User: How does a small helical binder cover a patch where exposed hydrophobic side chains lie among charged and polar ones? The target is the GTP pyrophosphokinase rsh from Bacillota, possibly just one domain of it.

Target sequence: MVHKGIEFAVRAHGQQKRKGSDLLYIVHPFETALILSQAGANETLICAGLLHDTLEDTAVTYEQLQQEFGTAVADLVQSRSEDKLKTWEERKLATVNGIQNLTYEQKLLLCADKLSNMRSIAADYQMIGEKLWERFRRGRESQKWYYGAIITELAQLEELPMHQELKHLYQIVFEK

The starting minibinder, 71 residues long: MKFDFSKFTEEELKYFEEVMKYVDETTRALLKAMFDFIKENEKYKSAKDASFKKSLEYMRELLLRFIKSYR

The predicted pose of the binder on its target:
Amino acid sequence: MVHKGIEFAVRAHGQQKRKGSDLLYIVHPFETALILSQAGANETLICAGLLHDTLEDTAVTYEQLQQEFGTAVADLVQSRSEDKLKTWEERKLATVNGIQNLTYEQKLLLCADKLSNMRSIAADYQMIGEKLWERFRRGRESQKWYYGAIITELAQLEELPMHQELKHLYQIVFEK
Amino acid sequence: MKFDFSKFTEEELKYFEEVMKYVDETTRALLKAMFDFIKENEKYKSAKDASFKKSLEYMRELLLRFIKSYR
């Protein structure tokens, strides 16, 4: 399953790049899967980590994921997808307000995803400081709100290294 | 024999081997699949594409970070 998940994600993302970077997008799914593995995630959840942006950012459909990886993987990936017809604010508020209804596995996936993103933000912050916010349409204050809300709503995970690192990086970037 | 992963030191490779013994089957499969992905992407082909080369370097560092967490 995992080897198939890697090949599938690599083909789906192709030559897509991370926002404001020369890095291929695929590094983010790889990082997410490693973070989940360190948390003791099973094969289904690790595979969902590899695939978690394929519905949102590629031509991959739920039916393709379900056929190739099964319903459990497809449902986990779908839990990370947003309604692109909504505004940024509507989508992020829906995510934050919905966290209390997520399963434990869905919370792990969200936390791993955001930790990978925060590692990228923290690396940029170290290199170019506040100039990093030019890459975000909503800017620093919106990102501060969103990551802060995620960290707060994921308090169930507070004993996990992934949550502790996410909080630590948040403080470095937003509260120093 | 020319080592395909010459960017990994002998010490780092020994550490990979030790970690692979102690991780569960799923984690072992993930690490192996990532290692094989890096190996299969030929350095000369990657050198022509700077983004791809940087991405392979990033993934190598992710693997090293992961294995160091087992100390």

Model: It has to bury the oily surface while leaving polar groups with partners or access to water. Every structure and binding effect described here is computed, not measured.

The binder's second helix lays Leu30, Met34 and Phe37 across a surface that includes the target's Val10, Phe30 and Leu34. Its third helix runs from the target loop around Asp22 to the target's Ser37 and Gln38. Each variant is compared with the incumbent, the best design so far.

User: What do Phe52Ser, Lys54Ala, Met59Glu and Phe66His do together in the third helix?

Model: They are predicted to weaken binding greatly, and the variant has no reliable placement. In the incumbent, Phe52 covers the target's Leu24, Lys54 pairs with its Asp22, Met59 lies against its Val27 and Phe30, and Phe66 meets its Leu34, Ser37 and Gln38. Stripping hydrophobic surface and putting a carboxylate against nonpolar residues are plausible costs, though their shares cannot be separated.

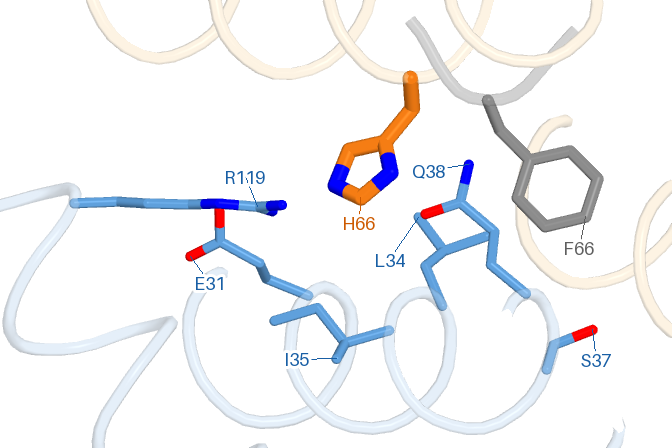
Phe66His near target Leu34, Ser37 and Gln38, with the old side chain gray, the new one orange and target residues blue. These views use one predicted model apiece and draw its polar contacts as dashes; the text counts only contacts that most of the models share.

User: What about Ser51Val, early in that helix?

Model: Predicted binding is about the same. Serine hydrogen-bonds to the target's Lys17 and Asp22 backbone, whereas valine rests against both residues and the neighboring Leu23 and Leu24. Packing seems to compensate for the lost hydrogen bonds, and the starting design stays.

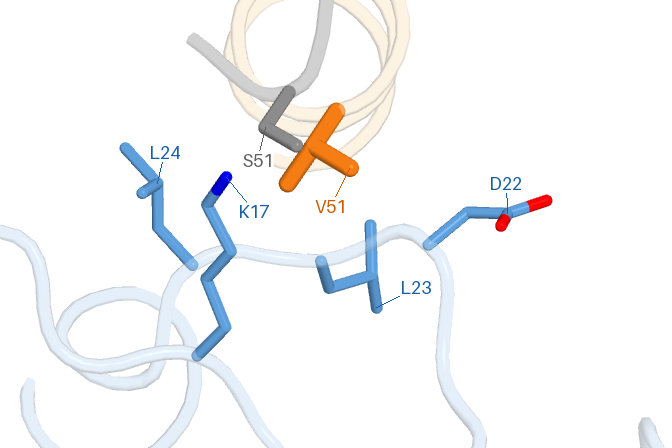
Ser51Val beside target Lys17, Asp22, Leu23 and Leu24.

User: And Met34Ile, in the second helix?

Model: It makes little predicted difference and is not kept. Both side chains contact the target's Phe30 and Leu34, suggesting that either hydrophobic shape fits. A salt bridge also appears between binder Asp49 and target Lys17, without evident benefit.

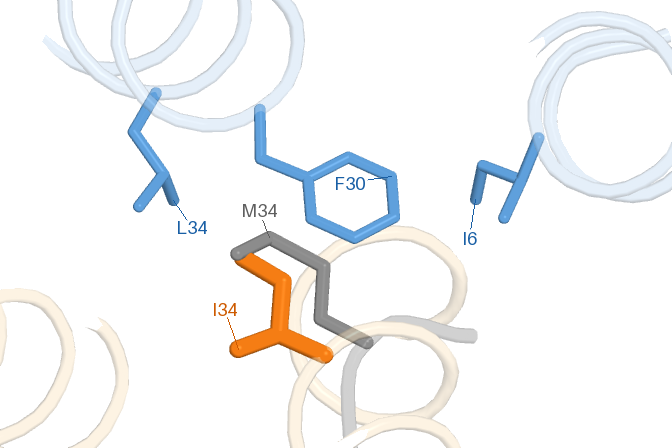
Met34Ile with target Ile6, Phe30 and Leu34.

User: How does Thr26Pro fare?

Model: Binding is predicted to hold level, so threonine stays. Proline, often tolerated near the start of a helix, keeps the contact with target Glu43 and adds the adjacent Asn42. Elsewhere, binder Arg65 loses its salt bridge to target Glu165, and binder Ser69 its hydrogen bond to target Gln38.

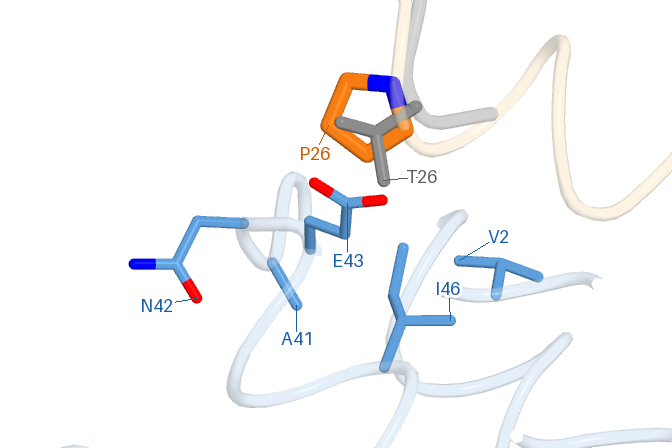
Thr26Pro near target Asn42 and Glu43.

User: What comes of reversing a charge with Lys39Glu?

Model: No appreciable change is predicted, and lysine remains. Neither residue at this second-helix position touches the target consistently, which probably explains the indifference.

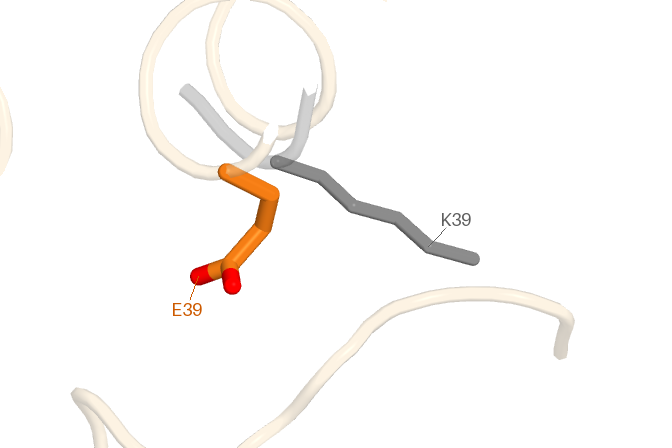
Lys39Glu, with no target residue close enough to draw.

User: What about Ala33Gln in the second helix with Ser55Ala in the third?

Model: The pair is predicted to weaken binding sharply and is dropped. Glutamine keeps alanine's contact with target Ile6 and adds a hydrogen bond to target His3. Binder Ala55 still touches target Leu24 but lacks the hydroxyl that bonds to its backbone, and binder Ser51 loses its bond to target Lys17. An unsatisfied backbone group could be costly, as could glutamine's bulk, but neither substitution is isolated.

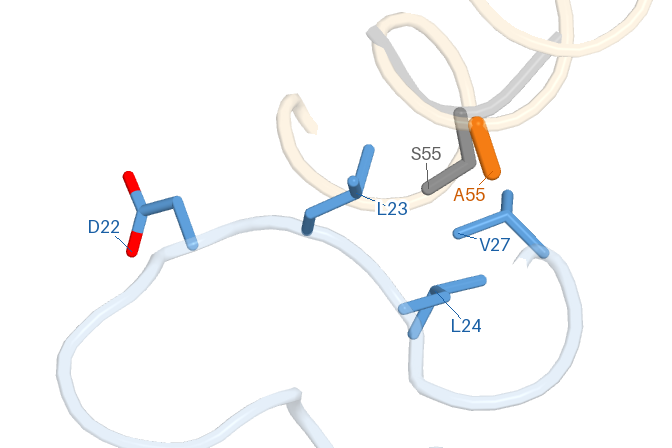
Ser55Ala beside target Asp22, Leu23, Leu24 and Val27.

User: How about combining Met34Ile, Phe37Tyr, Lys54Asn and Phe66Tyr?

Model: This variant is predicted to strengthen binding, and all four substitutions enter the incumbent. Binder Tyr66 keeps the ring's packing on the target's Leu34, Ser37 and Gln38 while adding a hydrogen bond to that serine. Binder Ile34 and Tyr37 retain their predecessors' hydrophobic partners. Binder Asn54 gives up the salt bridge and only grazes target Asp22 and Leu23. The new hydrogen bond is a tempting explanation, but the gain belongs to the set.

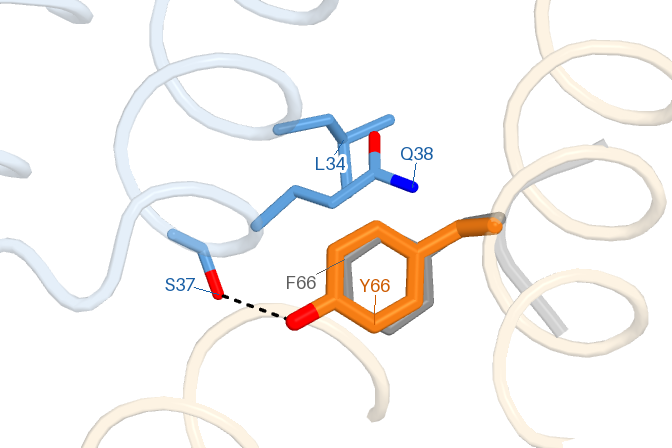
Phe66Tyr with target Leu34, Ser37 and Gln38.

User: What happens with Ala50Ser, Ser51Ile, Ser55Thr and Arg65Lys, all in the third helix?

Model: Computed binding hardly moves, and none is carried forward. Binder Ser50 gains a hydrogen bond to target Asp22, while Ile51 trades its bond there for broader packing along the target loop. The other two conserve their chemistry: threonine still bonds to the backbone of target Leu24, and lysine still pairs with target Glu165.

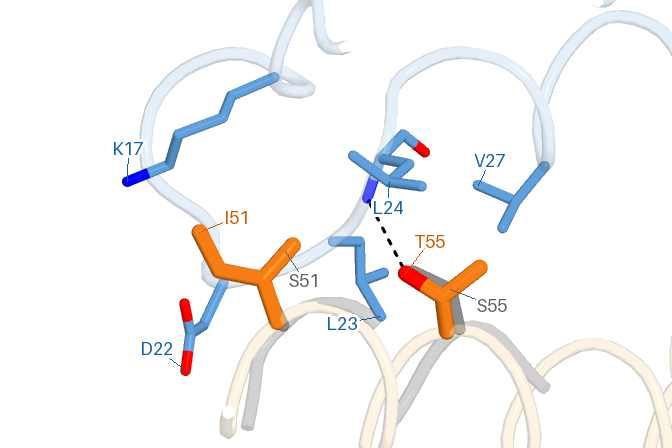
Ser51Ile and Ser55Thr near target Lys17, Asp22, Leu23 and Leu24.

User: And Thr27Val, Leu30Phe, Tyr37Lys and Met59Leu?

Model: These are predicted to weaken binding severely, leaving no trustworthy bound arrangement. Valine cannot make threonine's hydrogen bond to target Ser37, and lysine replaces a ring lying on target Val10 and Phe30 with a charged chain. The other two reshape hydrophobic contacts. Any of them could contribute, and the incumbent stands.

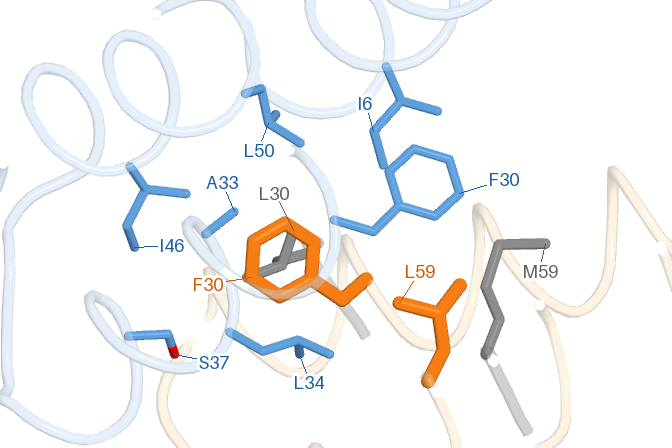
Leu30Phe and Met59Leu laid onto the incumbent's pose, near target Phe30, Ala33, Leu34 and Ile46.

User: What do Leu30Arg and Leu62Phe do?

Model: A large loss of binding is predicted, again without a dependable pose, so both leucines stay. Binder Leu30 normally nestles among the target's Val2, Ala33, Leu34 and Ile46, where arginine would presumably pay heavily to shed its water. A ring at binder position 62 might also crowd target Glu31 and Leu34.

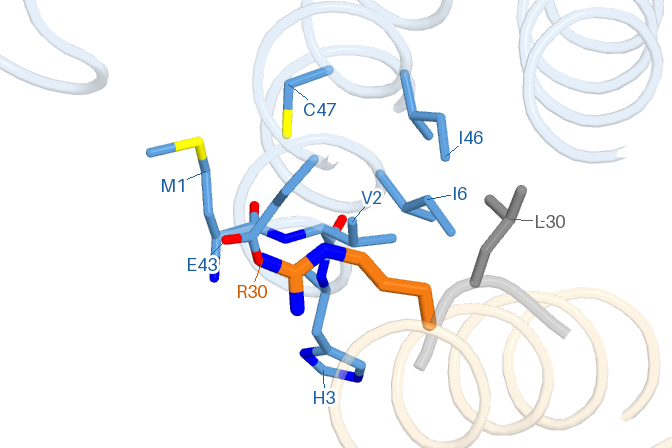
Leu30Arg laid onto the incumbent's pose, near target Val2, Ile6, Glu43 and Ile46.

User: How does Thr26Pro behave in the present incumbent?

Model: It again leaves predicted binding essentially unchanged and is not adopted. Proline simply takes over threonine's contact with target Glu43, so the hydroxyl here appears dispensable.

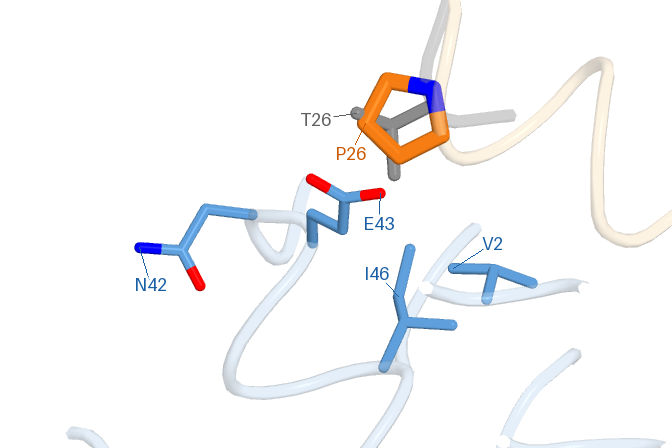
Thr26Pro with target Val2, Asn42, Glu43 and Ile46.

User: What about Thr27Val, Tyr37Phe, Arg65His and Tyr66Phe?

Model: Together they are predicted to weaken binding, and the incumbent holds. Binder positions 27 and 66 both lose their hydrogen bonds to target Ser37. Histidine forfeits the salt bridge to target Glu165 and only brushes target Arg119, while binder Phe37 packs as tyrosine does. The combined loss of polar partners is a likely cause.

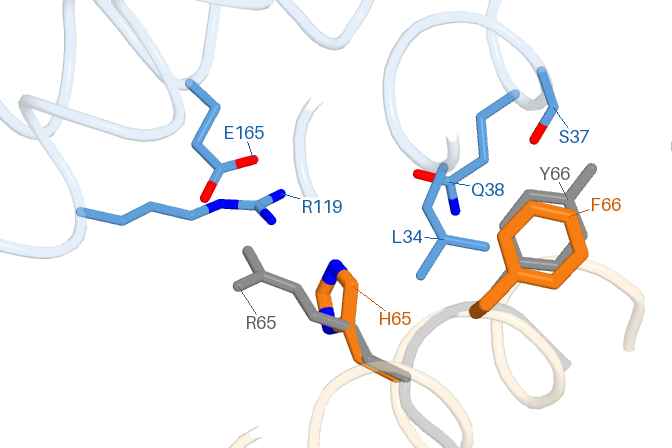
Tyr66Phe and Arg65His near target Ser37, Gln38, Arg119 and Glu165.

User: And Ser51Ala alone?

Model: The prediction is about even, so serine stays. Alanine loses the hydrogen bond to the backbone of target Asp22 but touches that residue and target Lys17. As with valine, the hydroxyl seems replaceable.

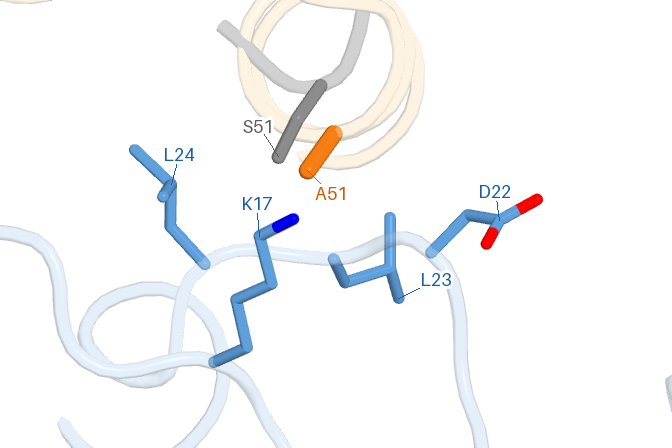
Ser51Ala beside target Lys17 and Asp22.

User: What follows from Ala29Ile and Leu30Phe in the second helix?

Model: They are predicted to weaken binding and are set aside. Binder position 29 scarcely reaches target Val2 either way. Phenylalanine keeps leucine's partners and adds target Ser37 and Leu50, but binder Thr27 loses its hydrogen bond to that serine, and binder Ala33 leaves target Ile6. The larger ring may be displacing its neighbors, so more contact need not mean a better fit.

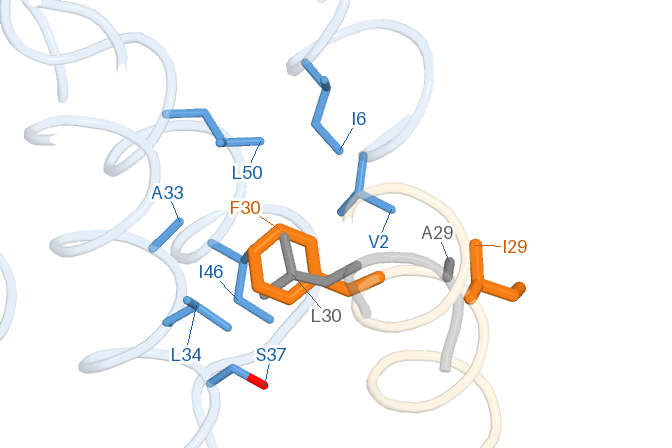
Leu30Phe and Ala29Ile with target Val2, Ala33, Leu34, Ser37, Ile46 and Leu50.

User: What does Met59Ile do, midway along the third helix?

Model: It is predicted to strengthen binding and joins the incumbent. Isoleucine meets the same target residues, Val27 and Phe30, and a few packing contacts elsewhere lapse, so the contacts do not explain the gain. One possibility is that the branched side chain gives up less freedom on binding than flexible methionine.

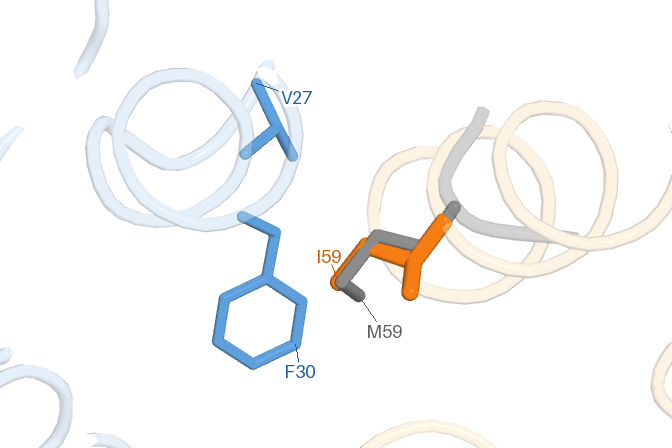
Met59Ile against target Val27 and Phe30.

User: What about Tyr66Phe by itself?

Model: Modelled binding stays much the same, and tyrosine is retained. The hydrogen bond to target Ser37 disappears, but the ring still covers target Leu34, Ser37 and Gln38. This suggests that the ring matters more than its hydroxyl, at least while binder Thr27 also bonds to that serine.

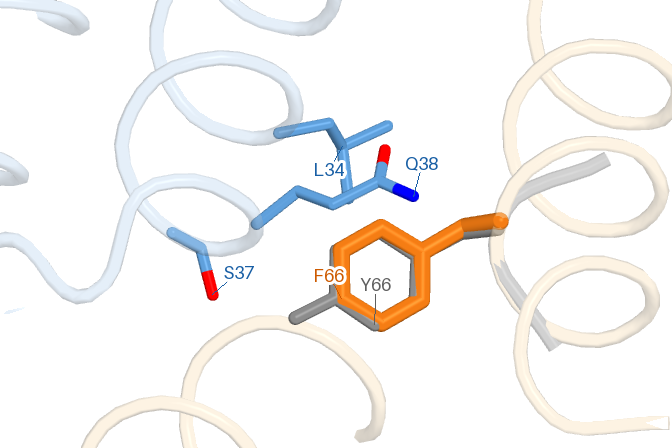
Tyr66Phe beside target Leu34, Ser37 and Gln38.

User: And Thr26Pro together with Thr27Ser?

Model: This pair is predicted to strengthen binding, making a new incumbent. Proline touches target Asn42 as well as Glu43, and serine preserves the hydrogen bond to target Ser37, although binder Tyr58 loses its bond to target Glu31. Proline alone is neutral in earlier incumbents, so the smaller serine or the combination may seat this end of the helix better. The contacts do not settle it.

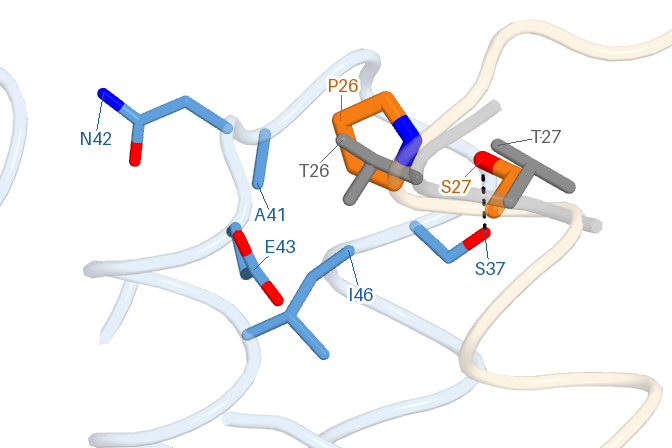
Thr26Pro and Thr27Ser near target Ser37, Asn42 and Glu43.

User: How do Pro26Val, Tyr37Met, Ser55Thr and Leu63His fare?

Model: They are predicted to weaken binding greatly, with no credible placement, and none is kept. Methionine removes the ring from target Val10 and Phe30, valine replaces proline beside target Asn42 and Glu43, and histidine adds polarity where leucine just reaches target Leu34. Ser55Thr appears in an earlier neutral variant, making it a less likely culprit, but the cause is unresolved.

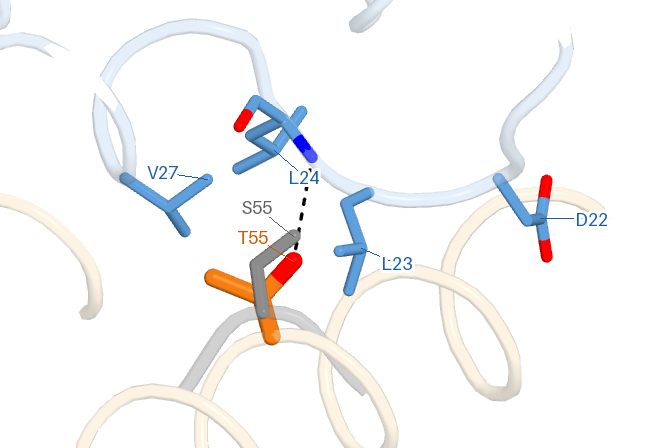
Ser55Thr with target Asp22, Leu23, Leu24 and Val27.

User: Which design is best overall, and what does this target want from a binder?

Model: The best carries Thr26Pro, Thr27Ser, Met34Ile, Phe37Tyr, Lys54Asn, Met59Ile and Phe66Tyr. It is predicted to bind far more strongly than the start, with a confidently modelled interface.

Its sequence: MKFDFSKFTEEELKYFEEVMKYVDEPSRALLKAIFDYIKENEKYKSAKDASFKNSLEYIRELLLRYIKSYR

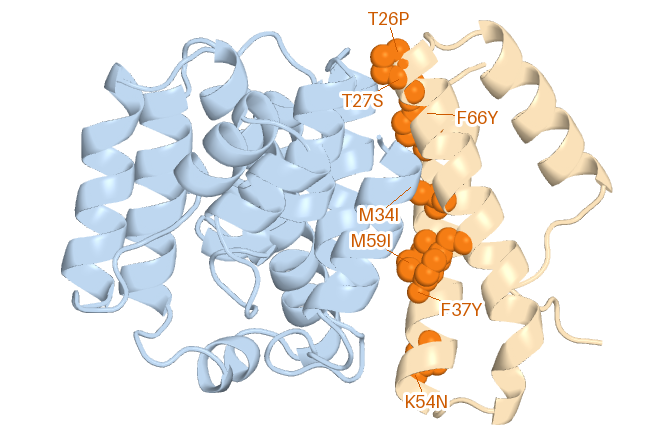
The whole final complex, with the target pale blue, the binder pale orange and side chains that differ from the start as orange spheres.

The predictions favor a hydrophobic center of moderate bulk. Binder Leu30 fits among target Val2, Ala33, Leu34 and Ile46, and binder Ile59, the only substitution predicted to help on its own, covers target Val27 and Phe30. Binder Ile34 and Leu62 meet target Leu34, while aromatic rings at binder positions 37, 58 and 66 extend the packing.

Around that center, the favored designs keep small hydroxyl side chains at binder position 27, for target Ser37, and at 55, for the backbone of target Leu24. They also keep a positive charge at 65, facing target Glu165. Binder positions 26, 39 and 51 allow some variation.

The predictions disfavor variants that put charge at binder positions 30, 37 or 59, enlarge Leu30 or Ala33, or remove the hydroxyls at 27 or 55. Those warnings all come from combined substitutions, so each remains an inference.